The target is a DUF3617 family protein from Methylobacteriaceae.

Target sequence: MLSSHGYSATITSLTGADTNSASMTGRVTREDAKEECERNSSNGEGLKPKALRACVEGTMKVEVGKSYGATADCAARSINASFGGRFMVQSDGAGSVRILDSKRQDLGGSTASGAPSIEDQFGKLCPATFERLKRKRT

Starting antibody Fv, numbered sequentially along each chain: VH: EVQLVQSGAEVKKPGASVKVSCKASGFNINSYSMHWVRQRPGQGLEWIGWINRRVKITMFDPKFQGKARITVDASISTAYLELSRLRSDDTAVYYCSRLDAEYWGQGTLVTVSS VL: AVVMTQTPLSLPVTLGQPASISCKSSQSLLDGDGDTQLNWFQQRPGQSPKRLIYLASKRASGVPDRFSGSGSGTDFTLKISRVEAEDLGVYYCWQDLQPPYTFGQGTKLEIK

Predicted starting complex, target first:
């Protein structure tokens, strides 16, 4: 999730995956906006077609021309997140990872902390590294 | 008892497309990346690409970018490799493999001839 | 891309003798945890590949102890202490450090 608003963004460039200089950029597409609009239906039943189109068009008006980027050093397990900040990624020993801030404090798993977005971005930048981290101690 | 069972042999003409399936059992296909590998007659193994379901990315060797597509239908625990614009030098055995390369499908022979 | 170079490409052997296969990578395969992301596969005639060695030196489940892997950095070796008839086939090294994941050319192990 490259967008600061929690939207999924489509990767437009990914270079150096799993290296010490991994970098990606992305943009929100109409399909990304459609997925987000469907996910955020207030009643869980999905939007009617007219309301869905209005949600998508509104999202695209905000997102047009915007590009999001993130970088990682996969060997060091560090990431510069798309919304800013530098984080560390470590195995939690139980099939997942934990995200640490620059003071080595565990962010926990809440969406307000940004940890789910950081995990997603790291997994895209360092996919083999991420799979290896998740499998430690299993 | 992890198993990867691939679809049967295919004969195609140049310019056609083929879609090879790889049905997984004994594990959750959403929990593992899946590799595709080919072996042309008398030649070595070539990595085609992989799909990582957790982070929703596919990656390919540059030789296959734009020629290969990799998808998963999790509802039937099946990964797919689709090759387009087939040429005679695409004649090969195509293997699926789980991320750890511990488990391999039996291979699918694709023959491309006029 | 990381280039994997195997030598020799053909290795004639006598049963009961040792065999040694070399693999060189164009860059270090060491990851951030100090693990070396190098694998060895065996492919018997008409069969799918089977992993023998992972992390450069660890034997996969069910692999006889006559197979051993060694090396670090860019230079790796697969050894068979005493070749048996069932060991005939083609051996590949493979790096899974970073995409594109690449195989060596293969080494065919065959009877003299």
């Amino acid at each position: 999730m490259l967008s600061s608003h929690g939207y999924s963004a489509t990767i437009t460039s990914l270079t150096g995956a799993d290296t010490n200089s991994a970098s990606m950029t992305g943009r929100v597409t109409r399909e990304d906006a459609k997925e987000e609009c469907e996910r955020n239906s207030s009643n869980g039943e999905g939007l009617k077609p007219k309301a869905l189109r209005a949600c998508v068009e509104g999202t695209m008006k905000v997102e047009v021309g915007k590009s999001y980027g993130a970088t990682a050093d996969c060997a060091a397990r560090s990431i510069n997140a798309s919304f800013g900040g530098r984080f560390m990624v470590q195995s939690d020993g139980a099939g997942s990872v934990r995200i640490l801030d620059s003071k080595r404090q565990d962010l926990g798993g809440s969406t307000a902390s940004g940890a789910p977005s950081i995990e997603d971005q790291f997994g895209k930048l360092c996919p083999a590294t991420f799979e290896r981290l998740k499998r430690k101690r299993t | 008892e992890v198993q990867l069972v691939q679809s049967g042999a295919e004969v195609k003409k140049p310019g056609a497309s083929v879609k090879v399936s790889c049905k997984a059992s004994g594990f959750n296909i959403n929990s593992y990346s899946m590799h595709w590998v080919r072996q042309r007659p008398g030649q070595g193994l070539e990595w085609i690409g992989w799909i990582n379901r957790r982070v929703k990315i596919t990656m390919f060797d540059p030789k296959f970018q734009g020629k290969a597509r990799i998808t998963v239908d999790a509802s039937i625990s099946t990964a797919y490799l689709e090759l387009s614009r087939l040429r005679s030098d695409d004649t090969a055995v195509y293997y699926c493999s789980r991320l750890d390369a511990e488990y391999w499908g039996q291979g699918t022979l694709v023959t491309v001839s006029s | 891309a990381v280039v994997m170079t195997q030598t020799p490409l053909s290795l004639p052997v006598t049963l009961g003798q040792p065999a040694s296969i070399s693999c060189k990578s164009s860059q270090s395969l060491l990851d951030g945890d100090g693990d070396t992301q190098l694998n060895w596969f065996q492919q018997r005639p008409g069969q799918s590949p089977k992993r023998l060695i992972y992390l450069a030196s660890k034997r996969a489940s069910g692999v006889p102890d006559r197979f051993s892997g060694s090396g670090s950095g860019t230079d790796f070796t697969l050894k068979i202490s005493r070749v048996e008839a069932e060991d005939l086939g083609v051996y590949y090294c493979w790096q899974d450090l970073q995409p594109p994941y690449t195989f060596g050319q293969g080494t065919k192990l065959e009877i003299k």

All structures and binding outcomes here are computed predictions, untested by experiment.

Q: In trial 1, do VH R54L and V55A with VL D31G and Q37F favour or disfavour binding?

A: They strongly disfavour predicted binding, and the starting design remains the parent, the best design so far. In it, VH R54 forms a salt bridge with target E119, VL D31 forms one with target R132, and VH V55 rests against target G123 and F130. Removing those charges and shortening the valine may be costly, but the variant cannot be placed reliably on the target.

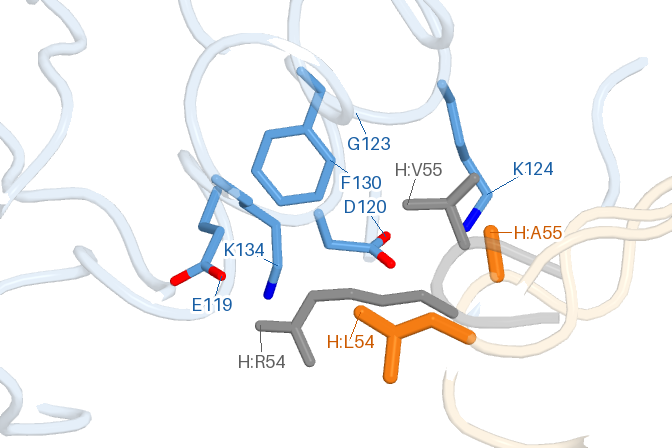
VH R54L and V55A, with old side chains in gray and new ones in orange, near target E119, G123, F130 and K134 in blue. The close-ups each come from a single predicted structure, whose polar contacts are dashed; the text follows the consensus of the predictions, so the two can differ.

Q: In trial 2, does the variant with VH S31D and R54E and VL G32A bind more tightly than the parent?

A: Yes, it is predicted to bind more tightly, and it becomes the parent. In a shifted pose, VL A32 makes a backbone-to-backbone hydrogen bond with target A75 and packs against A76 and R77, a patch the glycine only grazes. VH D31 gains a backbone hydrogen bond to target R135. VH E54 has no steady partner, but losing the arginine may relieve repulsion from target K134. No substitution can be credited alone.

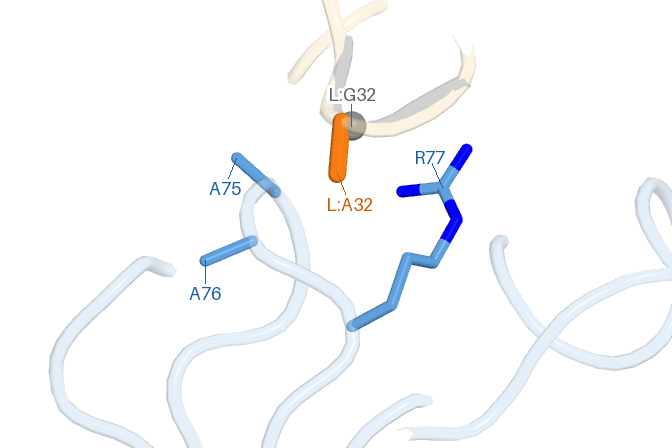
VL G32A beside target A75, A76 and R77.

Q: In trial 3, do VH N52D and M59F with VL A32Y and P99Y make a better or a worse binder?

A: A far worse binder is predicted, so the parent stays. The parent's compact VL A32 and P99 lie against target A76 and D18, respectively, and tyrosines may not fit there. Without a dependable model of the new complex, this is conjecture.

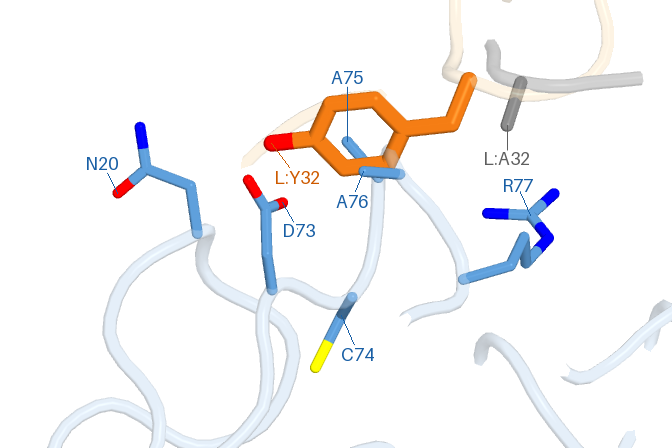
VL A32Y with target N20 and D73 through R77.

Q: In trial 4, is binding favoured or disfavoured by VH D31S, Y32L and I57M with VL P99N?

A: It is heavily disfavoured in the prediction, and the parent is kept. VH Y32 packs against target R135 and hydrogen-bonds to it, while VH I57 touches target L14 and K124. Leucine lacks tyrosine's ring and hydroxyl, which could weaken the hold on target R135, although the variant's own contacts are uncertain.

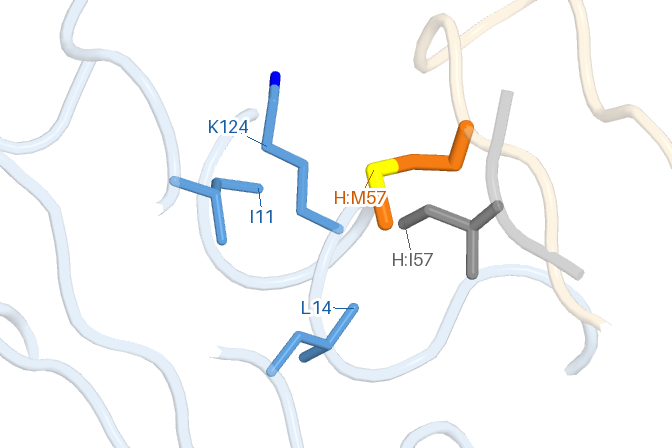
VH I57M near target I11, L14 and K124.

Q: In trial 5, do VL D31E, D33L and Q98Y give tighter binding than the parent's?

A: No, the computed binding is much weaker, and the variant is dropped. In the parent, VL D31 pairs with target R77, and VL D33 with both R77 and K136. No trustworthy pose emerges for the variant, but leucine cannot form salt bridges, a plausible part of the loss.

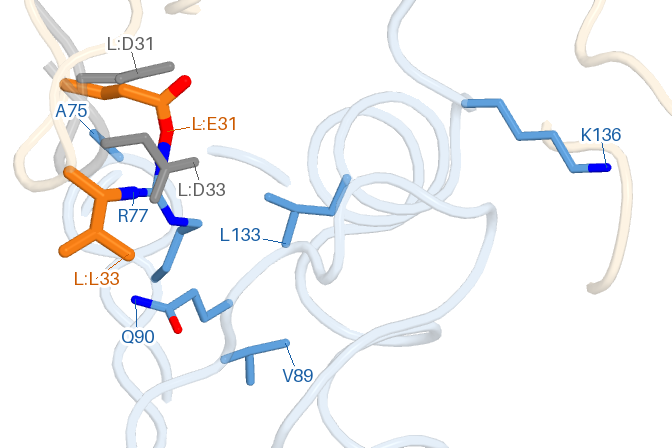
VL D33L and D31E near target R77, L133 and K136.

Q: In trial 6, is the binder better or worse with VH D31I, S33D and N52I and VL D31L?

A: It is predicted to be far worse, and the parent stands. VH S33 hydrogen-bonds to target E131, so an aspartate there might be repelled. VL D31L also removes the charge that pairs with target R77. Both ideas rest on the parent's structure, since the variant has no clear placement.

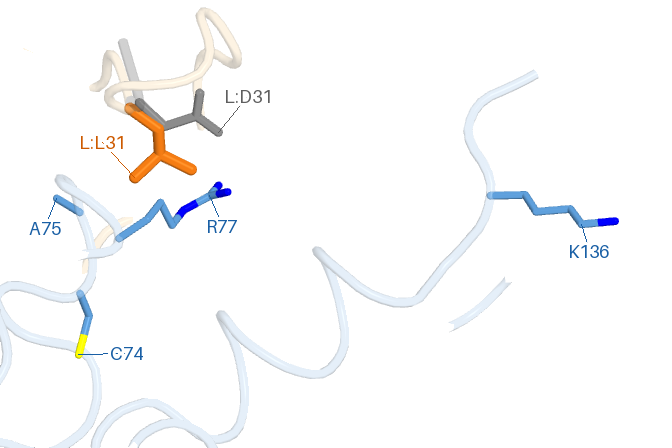
VL D31L near target A75, R77 and K136.

Q: In trial 7, does VH D31Y with VL D33E and D35Y favour or disfavour binding?

A: The set sharply disfavours modelled binding and is discarded. The parent's VL D33 and D35 both form salt bridges with target K136. Lengthening one acid and replacing the other with a ring may disturb that arrangement, though the new geometry is unresolved.

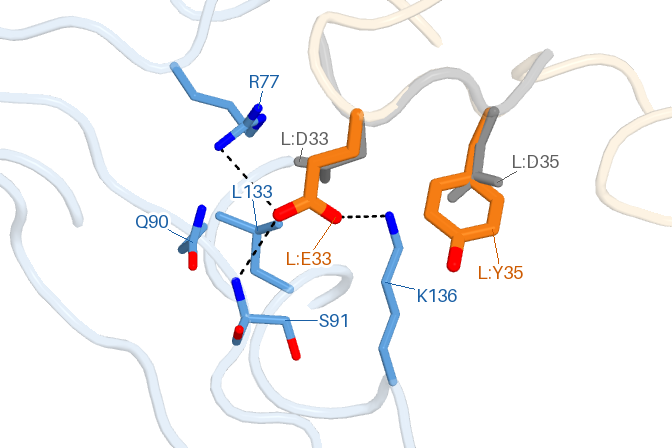
VL D33E and D35Y near target R77, L133 and K136.

Q: In trial 8, does the variant with VH D31E and VL D96L and Q98E bind more tightly than the parent?

A: No, it is predicted to bind about as tightly, so the parent stays. The pose shifts, and VL D96L trades a salt bridge with target R132 for packing and a backbone hydrogen bond with R135. VH Y32 lets go of target R135, while VH E54 gains a salt bridge with target K134. Gains and losses appear to cancel.

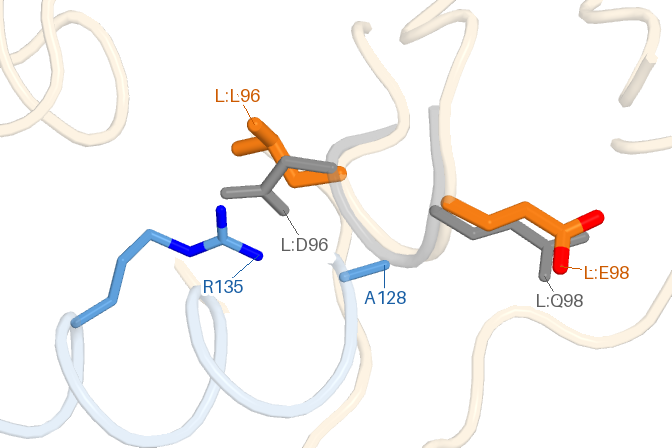
VL D96L and Q98E with target A128 and R135.

Q: In trial 9, do VH D31E, S33G and L99F with VL Q98E make a better or a worse binder?

A: A better binder is predicted, and all four substitutions are carried forward. VH F99 covers target A128, E131 and R132 as the leucine does, perhaps filling the space more fully. VH E31 and G33 keep backbone hydrogen bonds to target R135 and E131, respectively, and VL E98 settles against target T19. Elsewhere, VH N52 bonds to target E131 and VH E54 pairs with target K134, though VL A32 loses its bond to target A75. Individual contributions cannot be separated.

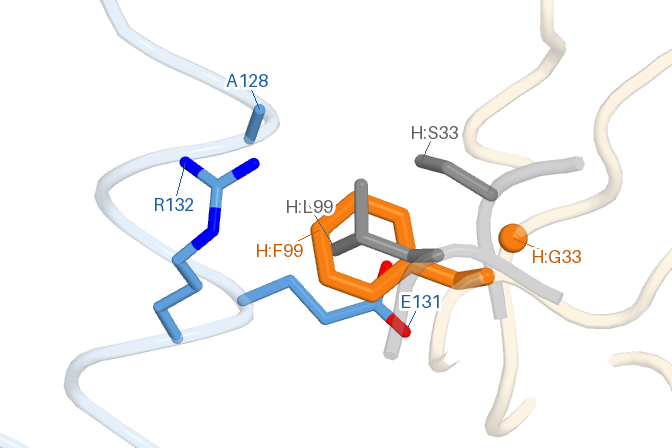
VH L99F and S33G with target A128, E131 and R132.

Q: In trial 10, is binding favoured or disfavoured by VH V55P with VL D31Y and L97P?

A: Predicted binding is greatly disfavoured, and the parent is retained. VH V55 nestles against target G123, P127 and F130 and makes a backbone hydrogen bond to K124. Proline could distort this loop, while VL D31Y gives up the salt bridge with target R77. The variant's pose is too uncertain to confirm either cause.

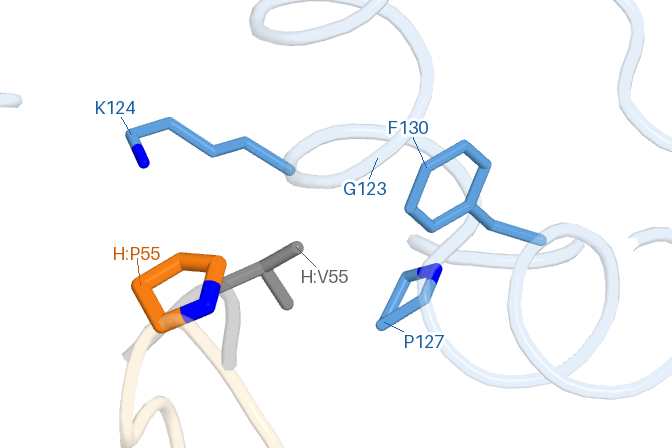
VH V55P among target G123, K124, P127 and F130.

Q: In trial 11, do VH E31N, N52Y and I57Y with VL P99F tighten binding relative to the parent?

A: No, binding is expected to be far weaker, and none is kept. In the parent, VH N52 hydrogen-bonds to target E131, VH I57 lies against target L14, K124 and P127, and VL P99 meets target D18. Large rings might crowd these sites, but there is no reliable structure to check.

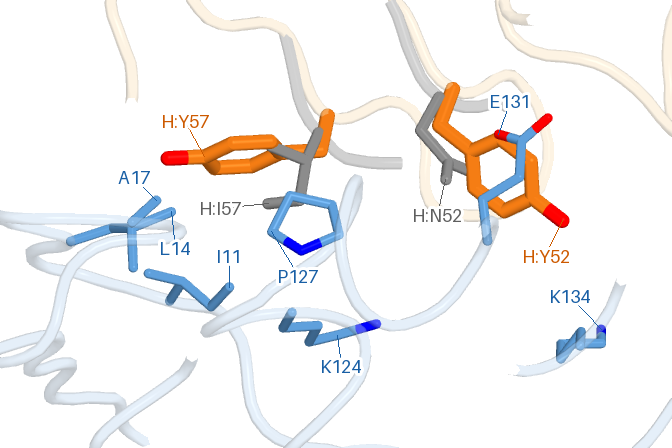
VH I57Y and N52Y near target L14, K124, P127 and E131.

Q: In trial 12, is the binder better or worse with VH Y32L and N52F and VL D33T?

A: It is computed to be much worse, so the parent stays. VH L32 only brushes target R135, losing the tyrosine's hydrogen bond. VH F52 leans on target P127, A128 and E131 but lacks the asparagine's bond to E131. VL T33 touches target K136 and makes a backbone hydrogen bond to it, yet the salt bridges with R77 and K136 are gone. The new contacts seem a poor exchange for the old polar ones.

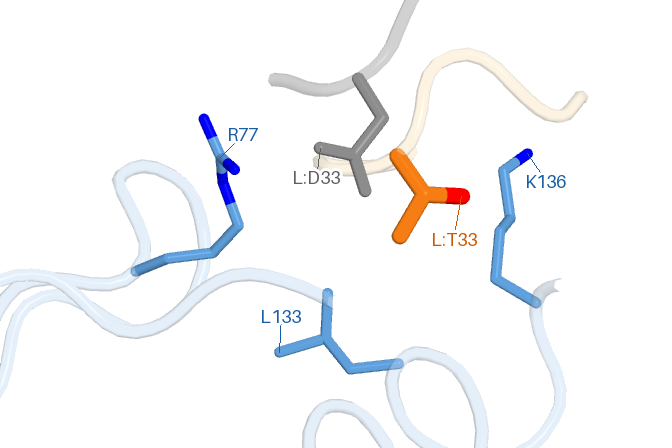
VL D33T with target R77, L133 and K136.

Q: In trial 13, does VH E54I with VL D35R and E98Q favour or disfavour binding?

A: The combination strongly disfavours predicted binding and is set aside. In the parent, VH E54 pairs with target K134, and VL D35 with target K136. Both acids disappear, and the arginine may be repelled by K136, although no convincing pose is found.

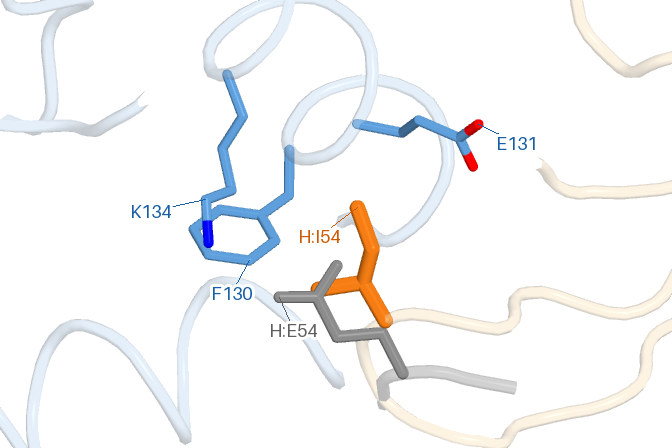
VH E54I near target F130, E131 and K134.

Q: In trial 14, does the variant with VH E102D and VL Q37L and L97F bind more tightly than the parent?

A: Yes, tighter binding is predicted, and it becomes the parent. VL L37 packs against target R132 and VL F97 against target A75, whereas their predecessors scarcely reach the target. VL A32 also regains its backbone bond with target A75. Added nonpolar contact probably helps, since even arginine offers a hydrocarbon stem. VH position 102 has no steady contact before or after, so its role is unexplained.

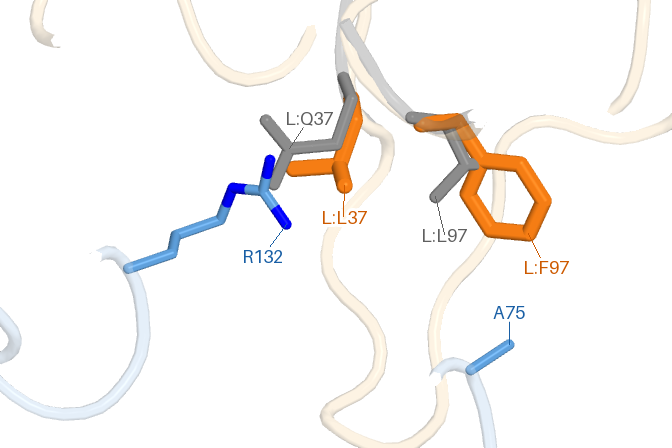
VL L97F and Q37L with target A75 and R132.

Q: In trial 15, do VL D31F, L37W and P99K make a better or a worse binder?

A: A far worse binder is predicted, and the parent is kept. VL F31 touches target A75 but forfeits the salt bridge with R77, and VL K99 loses the proline's contact with target D18. VL W37 still rests on target R132, while VL A32 loses its backbone bond. Greater bulk apparently cannot make up for these losses.

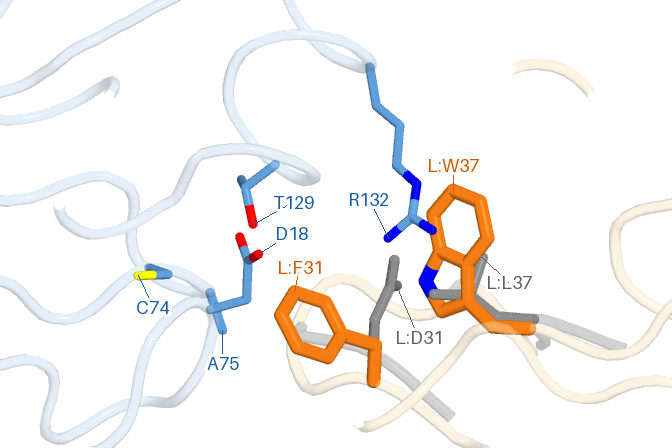
VL D31F and L37W with target D18, A75 and R132.

Q: In trial 16, is binding favoured or disfavoured by VH G33V and N52R with VL D33W?

A: Modelled binding is heavily disfavoured, and the parent stands. VH G33 and N52 both hydrogen-bond to target E131, the glycine through its backbone, and larger residues may block that approach. Tryptophan also cannot reproduce the salt bridges from VL D33 to target R77 and K136. How the variant would sit remains unclear.

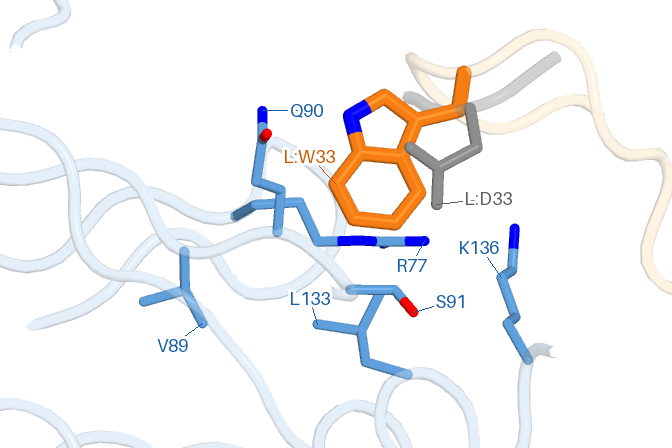
VL D33W near target R77, Q90, L133 and K136.

Q: In trial 17, do VH Y32W and M59K with VL A32L give tighter binding than the parent's?

A: No, predicted binding is much weaker, and the parent stays. VH W32 still lies against target R135 but without the tyrosine's hydrogen bond. VL L32 touches target A76 and R77 but loses the backbone bond to A75. VH position 59 remains peripheral, while VH V55 slips off target P127 and F130. These scattered losses may add up.

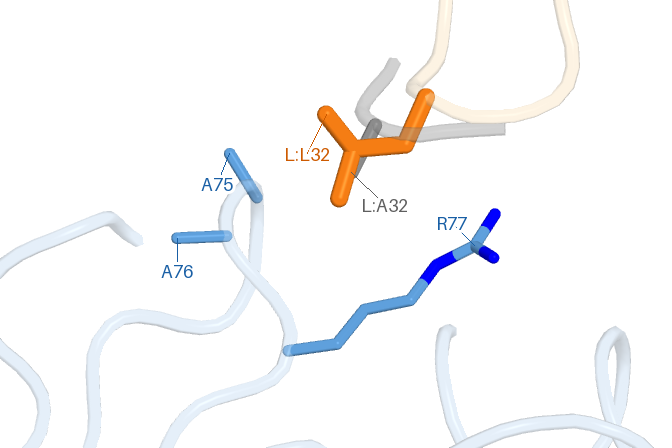
VL A32L beside target A75, A76 and R77.

The best design overall comes from trial 14 and carries VH S31E, S33G, R54E, L99F and E102D with VL G32A, Q37L, L97F and Q98E. Its interface is modelled with confidence, and it is predicted to bind far better than the start.

Final sequence: VH: EVQLVQSGAEVKKPGASVKVSCKASGFNINEYGMHWVRQRPGQGLEWIGWINREVKITMFDPKFQGKARITVDASISTAYLELSRLRSDDTAVYYCSRFDADYWGQGTLVTVSS VL: AVVMTQTPLSLPVTLGQPASISCKSSQSLLDADGDTLLNWFQQRPGQSPKRLIYLASKRASGVPDRFSGSGSGTDFTLKISRVEAEDLGVYYCWQDFEPPYTFGQGTKLEIK

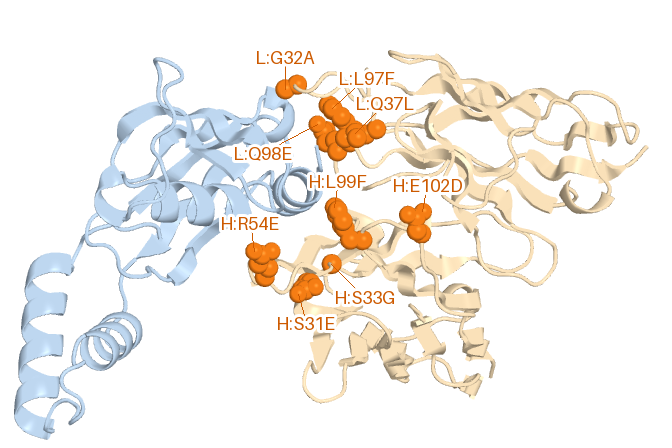
The whole final complex, with the target in pale blue, the binder in pale orange and side chains that differ from the start as orange spheres.

Against this target, the predictions favour acids facing its basic residues: VL D31, D33 and D35 at target R77 and K136, and VH E54 at target K134. They also favour hydrogen bonds from VH Y32 and N52 to target R135 and E131, respectively, and small residues at VH 33 and VL 32, where backbone bonds reach target E131 and A75. Nonpolar side chains complete the interface, with VH W50, V55, I57 and F99 and VL L37 along the target's helical stretch from G123 to R132, VL F97 at target A75, and VL P99 at target D18.

Because substitutions always come in groups, advice on any single position is an inference. With that caution, the predictions favour designs that avoid replacing the aspartates at VL 31, 33 and 35, putting large residues at VL 32 or VH 52, or giving up VH Y32, VH V55 or VL P99.